A leucine in one of the target's loops was the most distinctive residue of this site, because the starting nanobody met it with framework side chains rather than with its CDRs. The target was the nucleotide exchange factor GrpE from Bacteroidota, possibly a single domain of it.

Target sequence: MIAIINQVFEIQQKLQQRGDTIADRNFKRIYHEFETLGYNVIDPAGRDYKETDTDIEATLSGGLSTGMKITRVLKPIIYQADSGLQPLLVQKGIVIAEGEQK

Starting nanobody: QVQLVESGGGVVQPGRSLRLSCAASGFTFYILFMGWYRQAPGKQRELVARIFARTGVKNYADSVKGRFTISRDNSKNTMYLQMNSLKPEDTAVYYCAAFVTYRSSPPSFYWGQGTQVTVSS

Folding the sequences together gives this model.
Amino acid sequence: MIAIINQVFEIQQKLQQRGDTIADRNFKRIYHEFETLGYNVIDPAGRDYKETDTDIEATLSGGLSTGMKITRVLKPIIYQADSGLQPLLVQKGIVIAEGEQK
Amino acid sequence: QVQLVESGGGVVQPGRSLRLSCAASGFTFYILFMGWYRQAPGKQRELVARIFARTGVKNYADSVKGRFTISRDNSKNTMYLQMNSLKPEDTAVYYCAAFVTYRSSPPSFYWGQGTQVTVSS
């Protein structure tokens, strides 16, 4: 399941980078089915980066600076909402963070 | 941070209905999903129903399918549980829960205080 989600996310990112919206409705429906199966897929792009964050692994681009933000997402954050009491983090997001100087 | 306040619990006869409400409030947050959980005396807490905020996808425990309906009012950050055809085995403390995200931090999971539902003849 996780590998399938990652491929869907990557395809969506490639189309978005080209400005191509032909499959937007298909992706909306696919993410709906992931949630039906108990998976919550989160795109953390634009979020403030903190070294203490436990749901991502970041590469810092452009050197050290203040006000670091997640600017590129290579793999999404994935939680499995199971029948238990709390969601289980099953994949950390793989991201690039950049400072305000860019 | 996020505060969850349940209401609508009470004592009812079997076959009757109750509607639970859960209001979410606090400083700037975004809801990923909300849910109702319940804990009967001597039992573990269990999921009753969950609703995902983005898609509206709903999940129900098998024991409540067809009898309970979860819904959300996006304009008020309020979730509801309509409980129809209530049975004595539905007697429990019902808890609201929410999985929320913030612009500046990872998602967090919050519980309400609980509201008692008692179904007895």

Numbering runs sequentially along each chain, without an antibody scheme. That leucine, Leu85, lay against binder Tyr37, Arg45 and Trp111. CDR2 covered a target helix around His32 and Glu35, while CDR3 reached target Tyr79, Pro87 and a charged loop spanning Arg47 to Asp55. All structures were computed, and each replacement's effect was inferred from the predicted interface rather than measured.

## Mutant 1: P106K and F109H

With P106K and F109H in CDR3, predicted binding was weaker than for the starting design. Binder Pro106 had rested on target Asp53 and Asp55, and binder Phe109 on target Gln86 and Pro87. Lysine might seem suited to the aspartates, but the mutant could not be placed reliably, and neither replacement could be blamed alone.

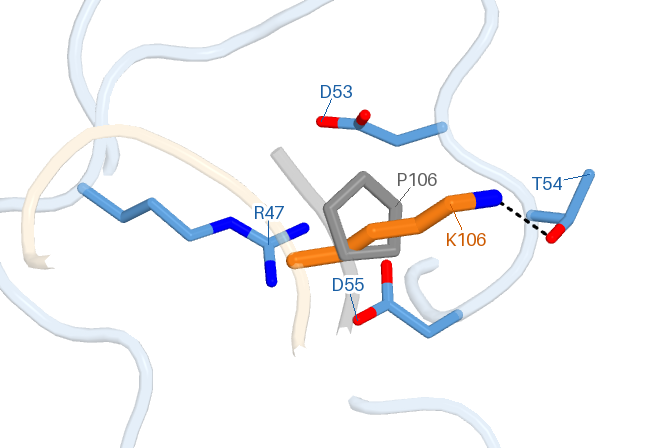
P106K near target Arg47, Asp53 and Asp55, with the old side chain gray, the new one orange and target residues blue. Throughout, dashed lines are the polar contacts of just the one model drawn; some don't hold up in repeat predictions, and the text doesn't count them.

## Mutant 2: L32I

L32I in CDR1 left predicted binding about the same and was not kept. Leucine had grazed target Asn40 and Ile42. Isoleucine, equally large but branched nearer the backbone, sat more closely against Asn40 without evident benefit.

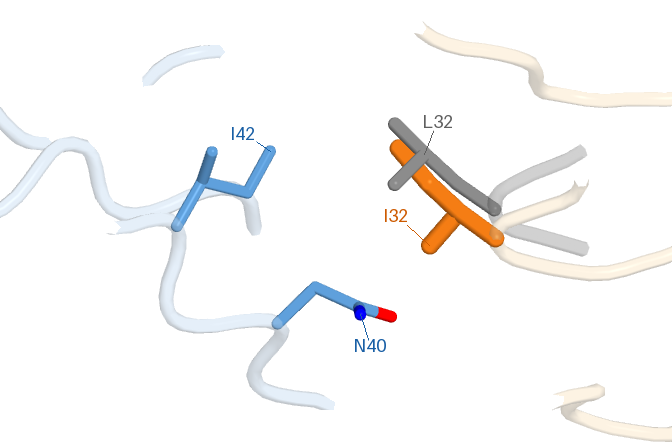
L32I beside target Asn40 and Ile42.

## Mutant 3: P106H

On its own, P106H came out behind in the prediction. No dependable pose showed how histidine would meet target Asp53 and Asp55. Proline is compact and restrains the backbone, so its loss may have unsettled CDR3 here and in the lysine mutant.

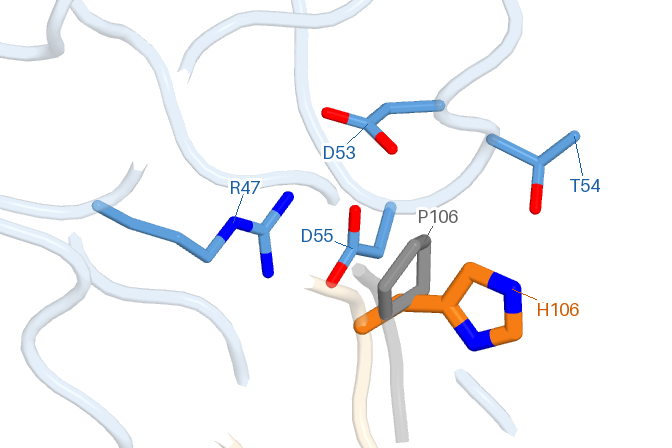
P106H with target Arg47, Asp53, Thr54 and Asp55.

## Mutant 4: R103K and P106W

The CDR3 pair R103K and P106W was expected to reduce affinity sharply. Binder Arg103 had sat near the like charge of target Lys69, and lysine preserved that charge. Tryptophan again put a larger residue in place of the proline, making it the likelier cause, although the modelled complex was too uncertain to confirm this.

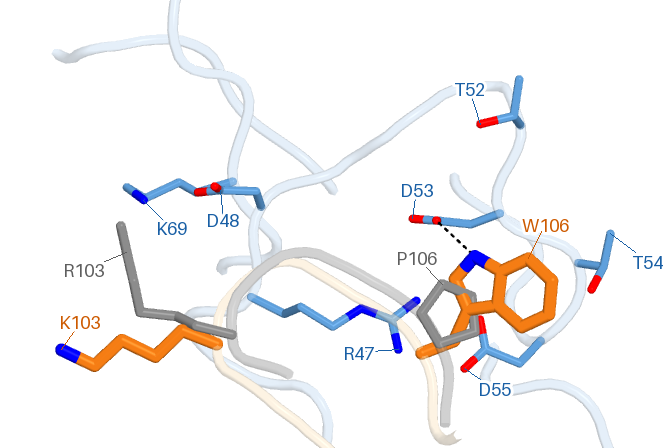
P106W and R103K with target Asp53, Asp55 and Lys69.

## Mutant 5: F99L and R103F

Predicted binding was much weaker with F99L and R103F in CDR3. Binder Phe99 had lain against target Tyr79 and Pro87, rings that suit a flat aromatic partner. Any relief from removing the positive charge near target Lys69 was apparently outweighed, and no convincing pose emerged.

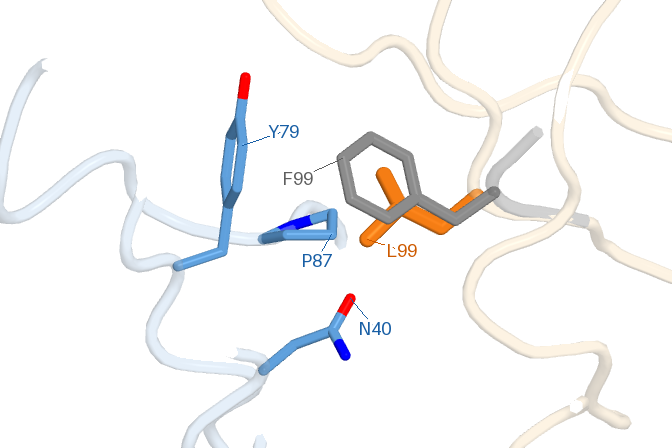
F99L laid onto the earlier design's pose, near target Asn40, Tyr79 and Pro87.

## Mutant 6: L32E and F99Y

Combining L32E with F99Y put the mutant far behind in the prediction. Glutamate brought charge to a position near the hydrophobic target Ile42, while tyrosine added a hydroxyl to the ring that had met target Tyr79 and Pro87. Either polar group could be costly to bury, but their contacts remained uncertain.

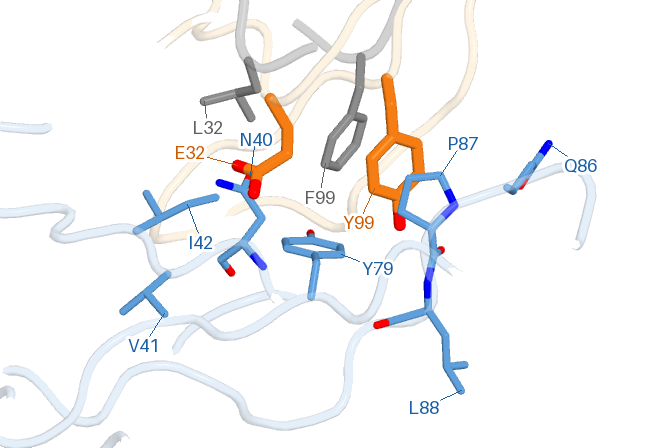
F99Y and L32E overlaid on the earlier pose, with target Ile42, Tyr79 and Pro87.

## Mutant 7: Y102F and P107R

Y102F and P107R, both in CDR3, were expected to hurt greatly. Binder Tyr102 had only brushed target Arg47, whereas binder Pro107 had nestled against target Tyr79. Trading that ring contact for a long, charged side chain seemed the larger disturbance, though there was no reliable pose to inspect.

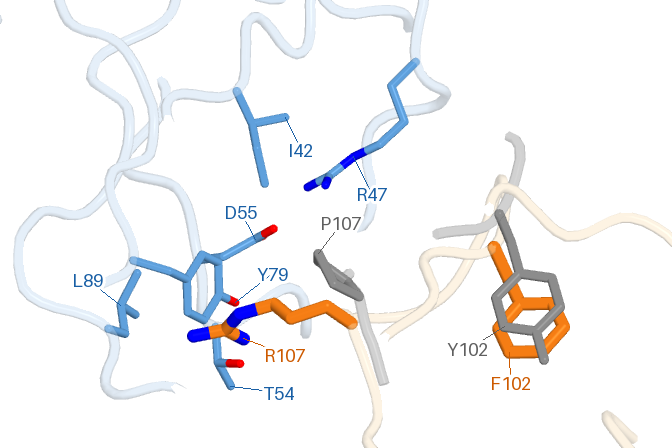
P107R and Y102F on the earlier pose, with target Ile42, Arg47 and Tyr79.

## Mutant 8: L32S and F99V

A large loss of predicted affinity followed L32S and F99V, and the binding geometry became uncertain. Both side chains shrank, and valine probably could not span target Tyr79 and Pro87. Every mutant lacking binder Phe99 had fared badly, though always with a second replacement present.

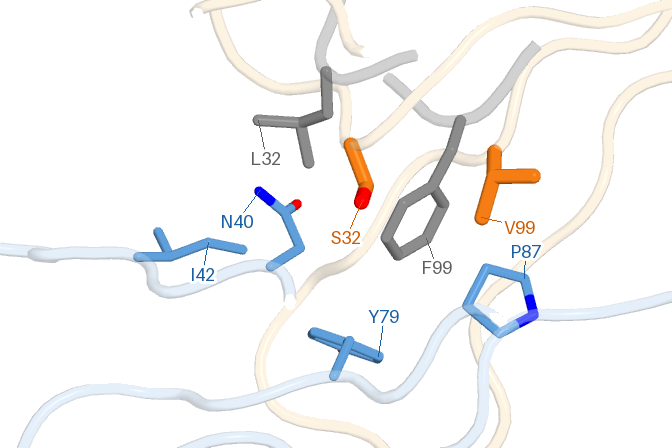
F99V and L32S on the earlier pose, beside target Asn40, Ile42, Tyr79 and Pro87.

## Mutant 9: T55K and R103W

T55K in CDR2 with R103W in CDR3 came out far behind in the prediction. Binder Thr55 had fitted against target His32 and Glu35, hydrogen bonding to the latter. Lysine offered a complementary charge but may have been too long. Without a trustworthy pose, the bulky tryptophan was also suspect.

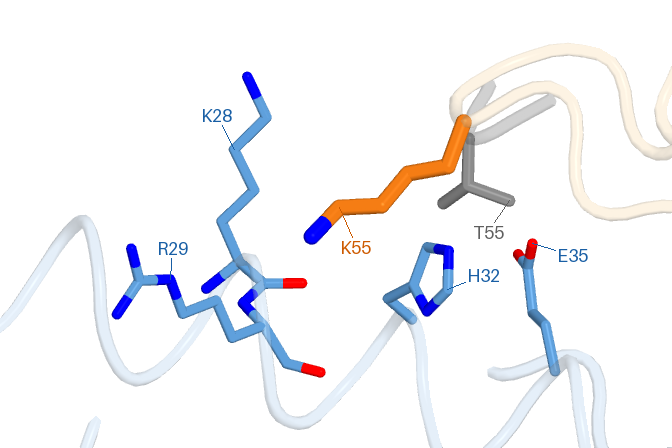
T55K overlaid on the earlier pose, near target Lys28, Arg29, His32 and Glu35.

## Mutant 10: S105T

The conservative CDR3 replacement S105T was expected to reduce affinity. Serine had made only marginal contact with target Arg47, and the mutant's placement was uncertain, so contacts did not explain the result. Threonine's branching may have restricted the loop.

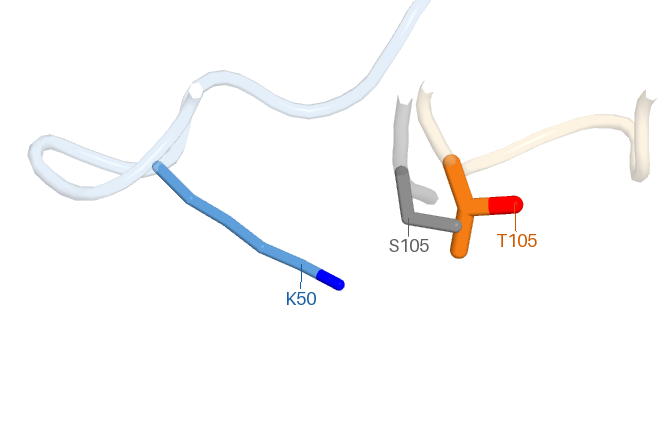
S105T near target Lys50.

## Mutant 11: Y102E

Y102E made little difference to predicted binding and was not carried forward. Like tyrosine, glutamate merely skimmed target Arg47. An opposite charge nearby was not enough to produce a salt bridge.

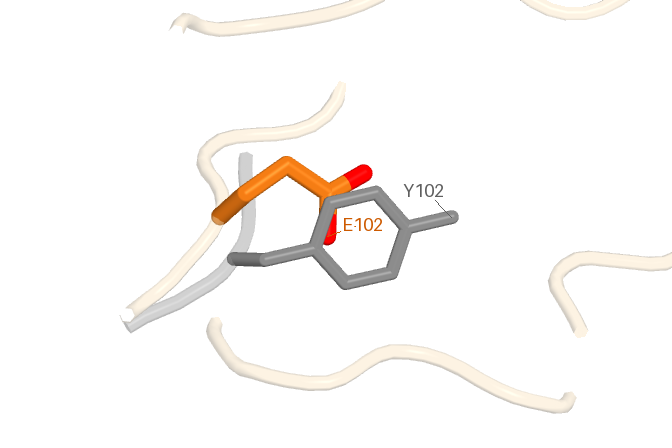
Y102E, with no target residue close enough to draw.

## Mutant 12: F33V

Predicted binding weakened with F33V in CDR1. Phenylalanine had covered target Ala81 and Pro87, a nonpolar patch. Valine is also hydrophobic but probably lacked the reach, and the mutant had no well-defined pose.

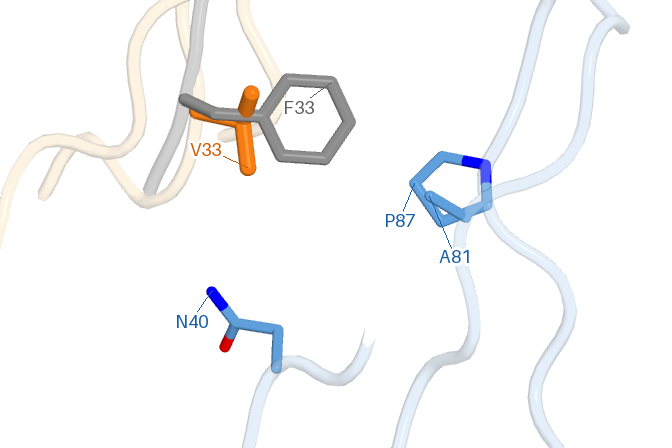
F33V with target Asn40, Ala81 and Pro87.

## Mutant 13: F52I and S104N

F52I in CDR2 and S104N in CDR3 were expected to hurt severely. Binder Phe52 had leaned on target Glu35, and binder Ser104 had made a backbone hydrogen bond to target Lys50. The new contacts could not be established, leaving either replacement a possible cause.

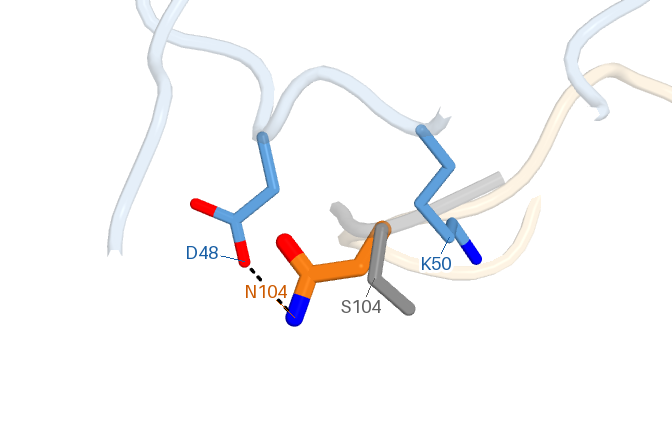
S104N beside target Asp48 and Lys50.

## Mutant 14: F52E

F52E came out about level in the prediction, so the starting nanobody remained the best design so far. Glutamate still lay against target Glu35, now with a like charge, and gained a hydrogen bond to target Asn40. The repulsion and the new bond may have cancelled.

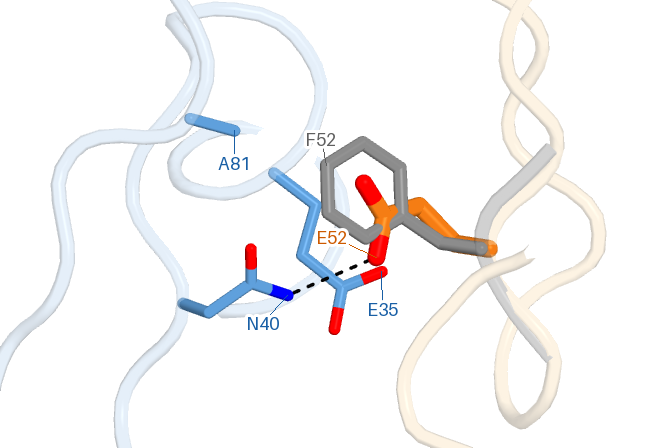
F52E with target Glu35, Asn40 and Ala81.

## Mutant 15: R103P and S105G

Together, R103P and S105G were expected to enhance affinity, and this mutant became the best design so far. Proline removed the positive charge near target Lys69 and lightly touched target Arg47 and Asp48. Glycine made a backbone hydrogen bond to Arg47, perhaps by allowing a turn that serine and threonine disfavored.

Elsewhere, binder Arg54 gained contact with target Tyr31, while binder Arg50 lost its packing and hydrogen bond with target Ala81. Neither replacement was tested alone, so the credit belonged to the pair.

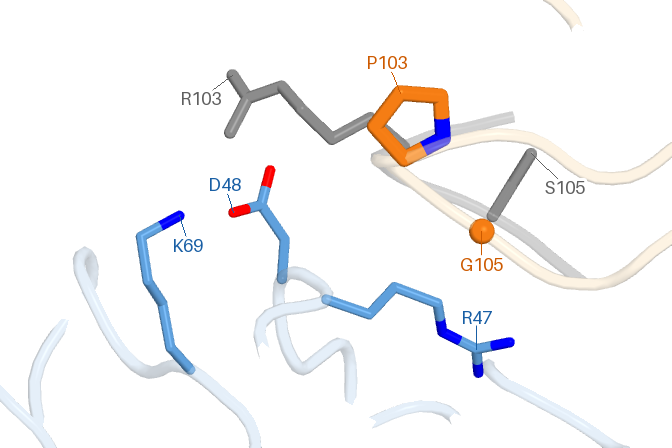
R103P and S105G with target Arg47, Asp48 and Lys69.

## Mutant 16: L32N and F109L

Adding L32N and F109L to that design strengthened predicted binding, and both were kept. Binder Leu32 had by now settled against target Ile42, whereas asparagine only grazed it and Asn40. Binder Leu109 retained phenylalanine's contacts with target Gln86 and Pro87, suggesting that an aromatic ring was unnecessary there.

Binder Arg50 recovered its contacts with target Ala81, and binder Ser104 exchanged its backbone bond to target Lys50 for packing against target Asp48. Contacts at the replaced positions did not themselves explain the gain.

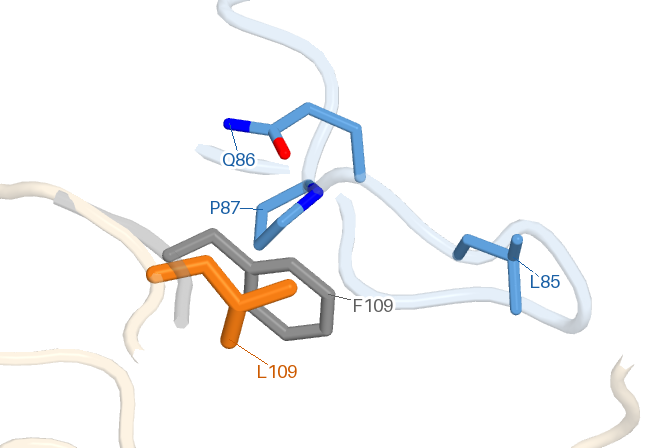
F109L beside target Leu85, Gln86 and Pro87.

## Mutant 17: S104G and G105Q

S104G with G105Q fell far behind the best design so far in the prediction and was dropped. Binder Gly104 lost serine's close fit against target Asp48, and binder Gln105 lacked glycine's backbone bond to target Arg47. Hydrogen bonds from binder Pro103 and Arg50 to the backbones of target Asp48 and Asp82, respectively, also disappeared. This suggested that CDR3 needed a precise shape to follow the target loop.

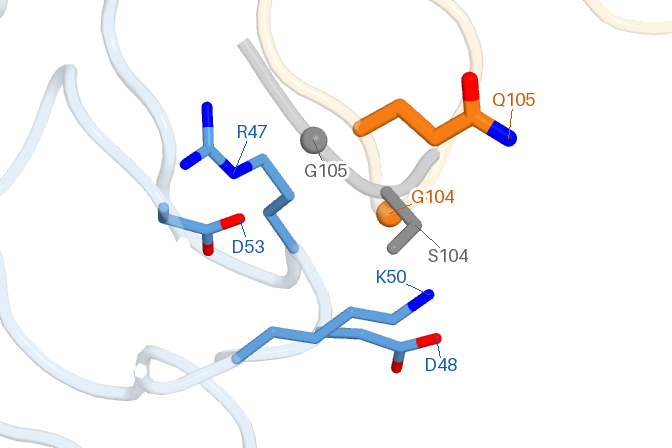
S104G and G105Q with target Arg47, Asp48, Lys50 and Asp53.

## Mutant 18: R50Y

R50Y in CDR2 was expected to help and was carried forward. Arginine had hydrogen bonded to the backbone of target Ala81 and Asp82. Tyrosine gave up those bonds and lay against both residues, while binder Phe52 gained contact with target Gly38 and Tyr39. Broader packing, perhaps with less cost for shielding a charge from water, apparently outweighed the lost bonds.

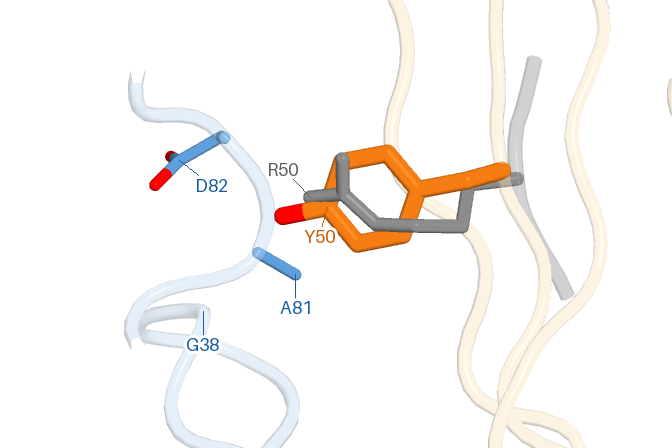
R50Y with target Gly38, Ala81 and Asp82.

## Mutant 19: V57A

With V57A added in CDR2, the design came out ahead in the prediction, and the replacement stayed. Valine had contacted target His32, Glu35 and Thr36. Alanine kept His32 and Glu35, and binder Thr55 newly reached target Tyr31. The smaller side chain may have let CDR2 settle more closely on the helix.

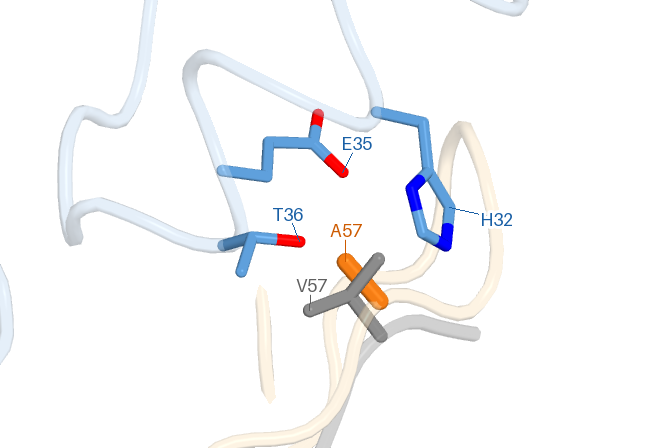
V57A beside target His32, Glu35 and Thr36.

## The final design

The best design overall carried L32N, R50Y, V57A, R103P, S105G and F109L. Its interface was modelled with confidence, and its predicted binding was far stronger than at the start.

Final nanobody: QVQLVESGGGVVQPGRSLRLSCAASGFTFYINFMGWYRQAPGKQRELVAYIFARTGAKNYADSVKGRFTISRDNSKNTMYLQMNSLKPEDTAVYYCAAFVTYPSGPPSLYWGQGTQVTVSS

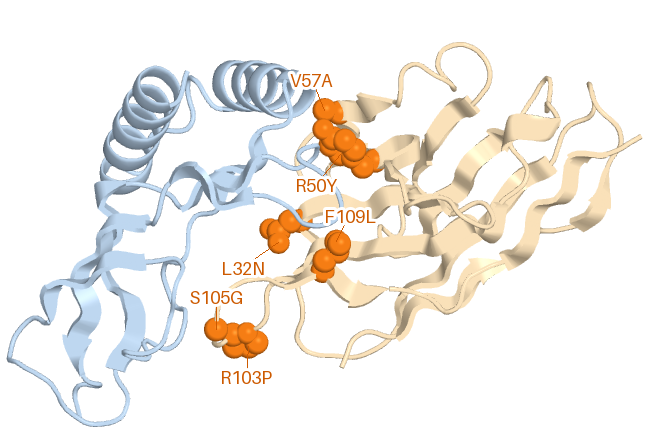
The whole final complex, with the target pale blue, the binder pale orange and side chains that differ from the start as orange spheres.

## What the predictions favored

The predictions favored nonpolar cover over target Tyr79, Ala81 and Pro87, supplied by binder Phe33, Phe99, Pro107 and Leu109. Framework Tyr37 and Arg45 held target Leu85 but were never varied. In CDR2, the preferred set was an aromatic Tyr50 against target Ala81 and Asp82, a short hydrogen bond donor at Thr55 for target Glu35, and a small Ala57 against the helix.

Along target Arg47 to Asp55, backbone shape appeared to matter more than charge matching, with binder Pro103, Ser104, Gly105 and Pro106 the favored run. Binder positions 32, 52 and 102 tolerated some variety.

The clearest things to avoid in the binder were shrinking Phe33, putting a branched or long residue at 105, and replacing Pro106 with something larger. Paired replacements also argued, less directly, against disturbing Thr55, Phe99, Ser104 or Pro107.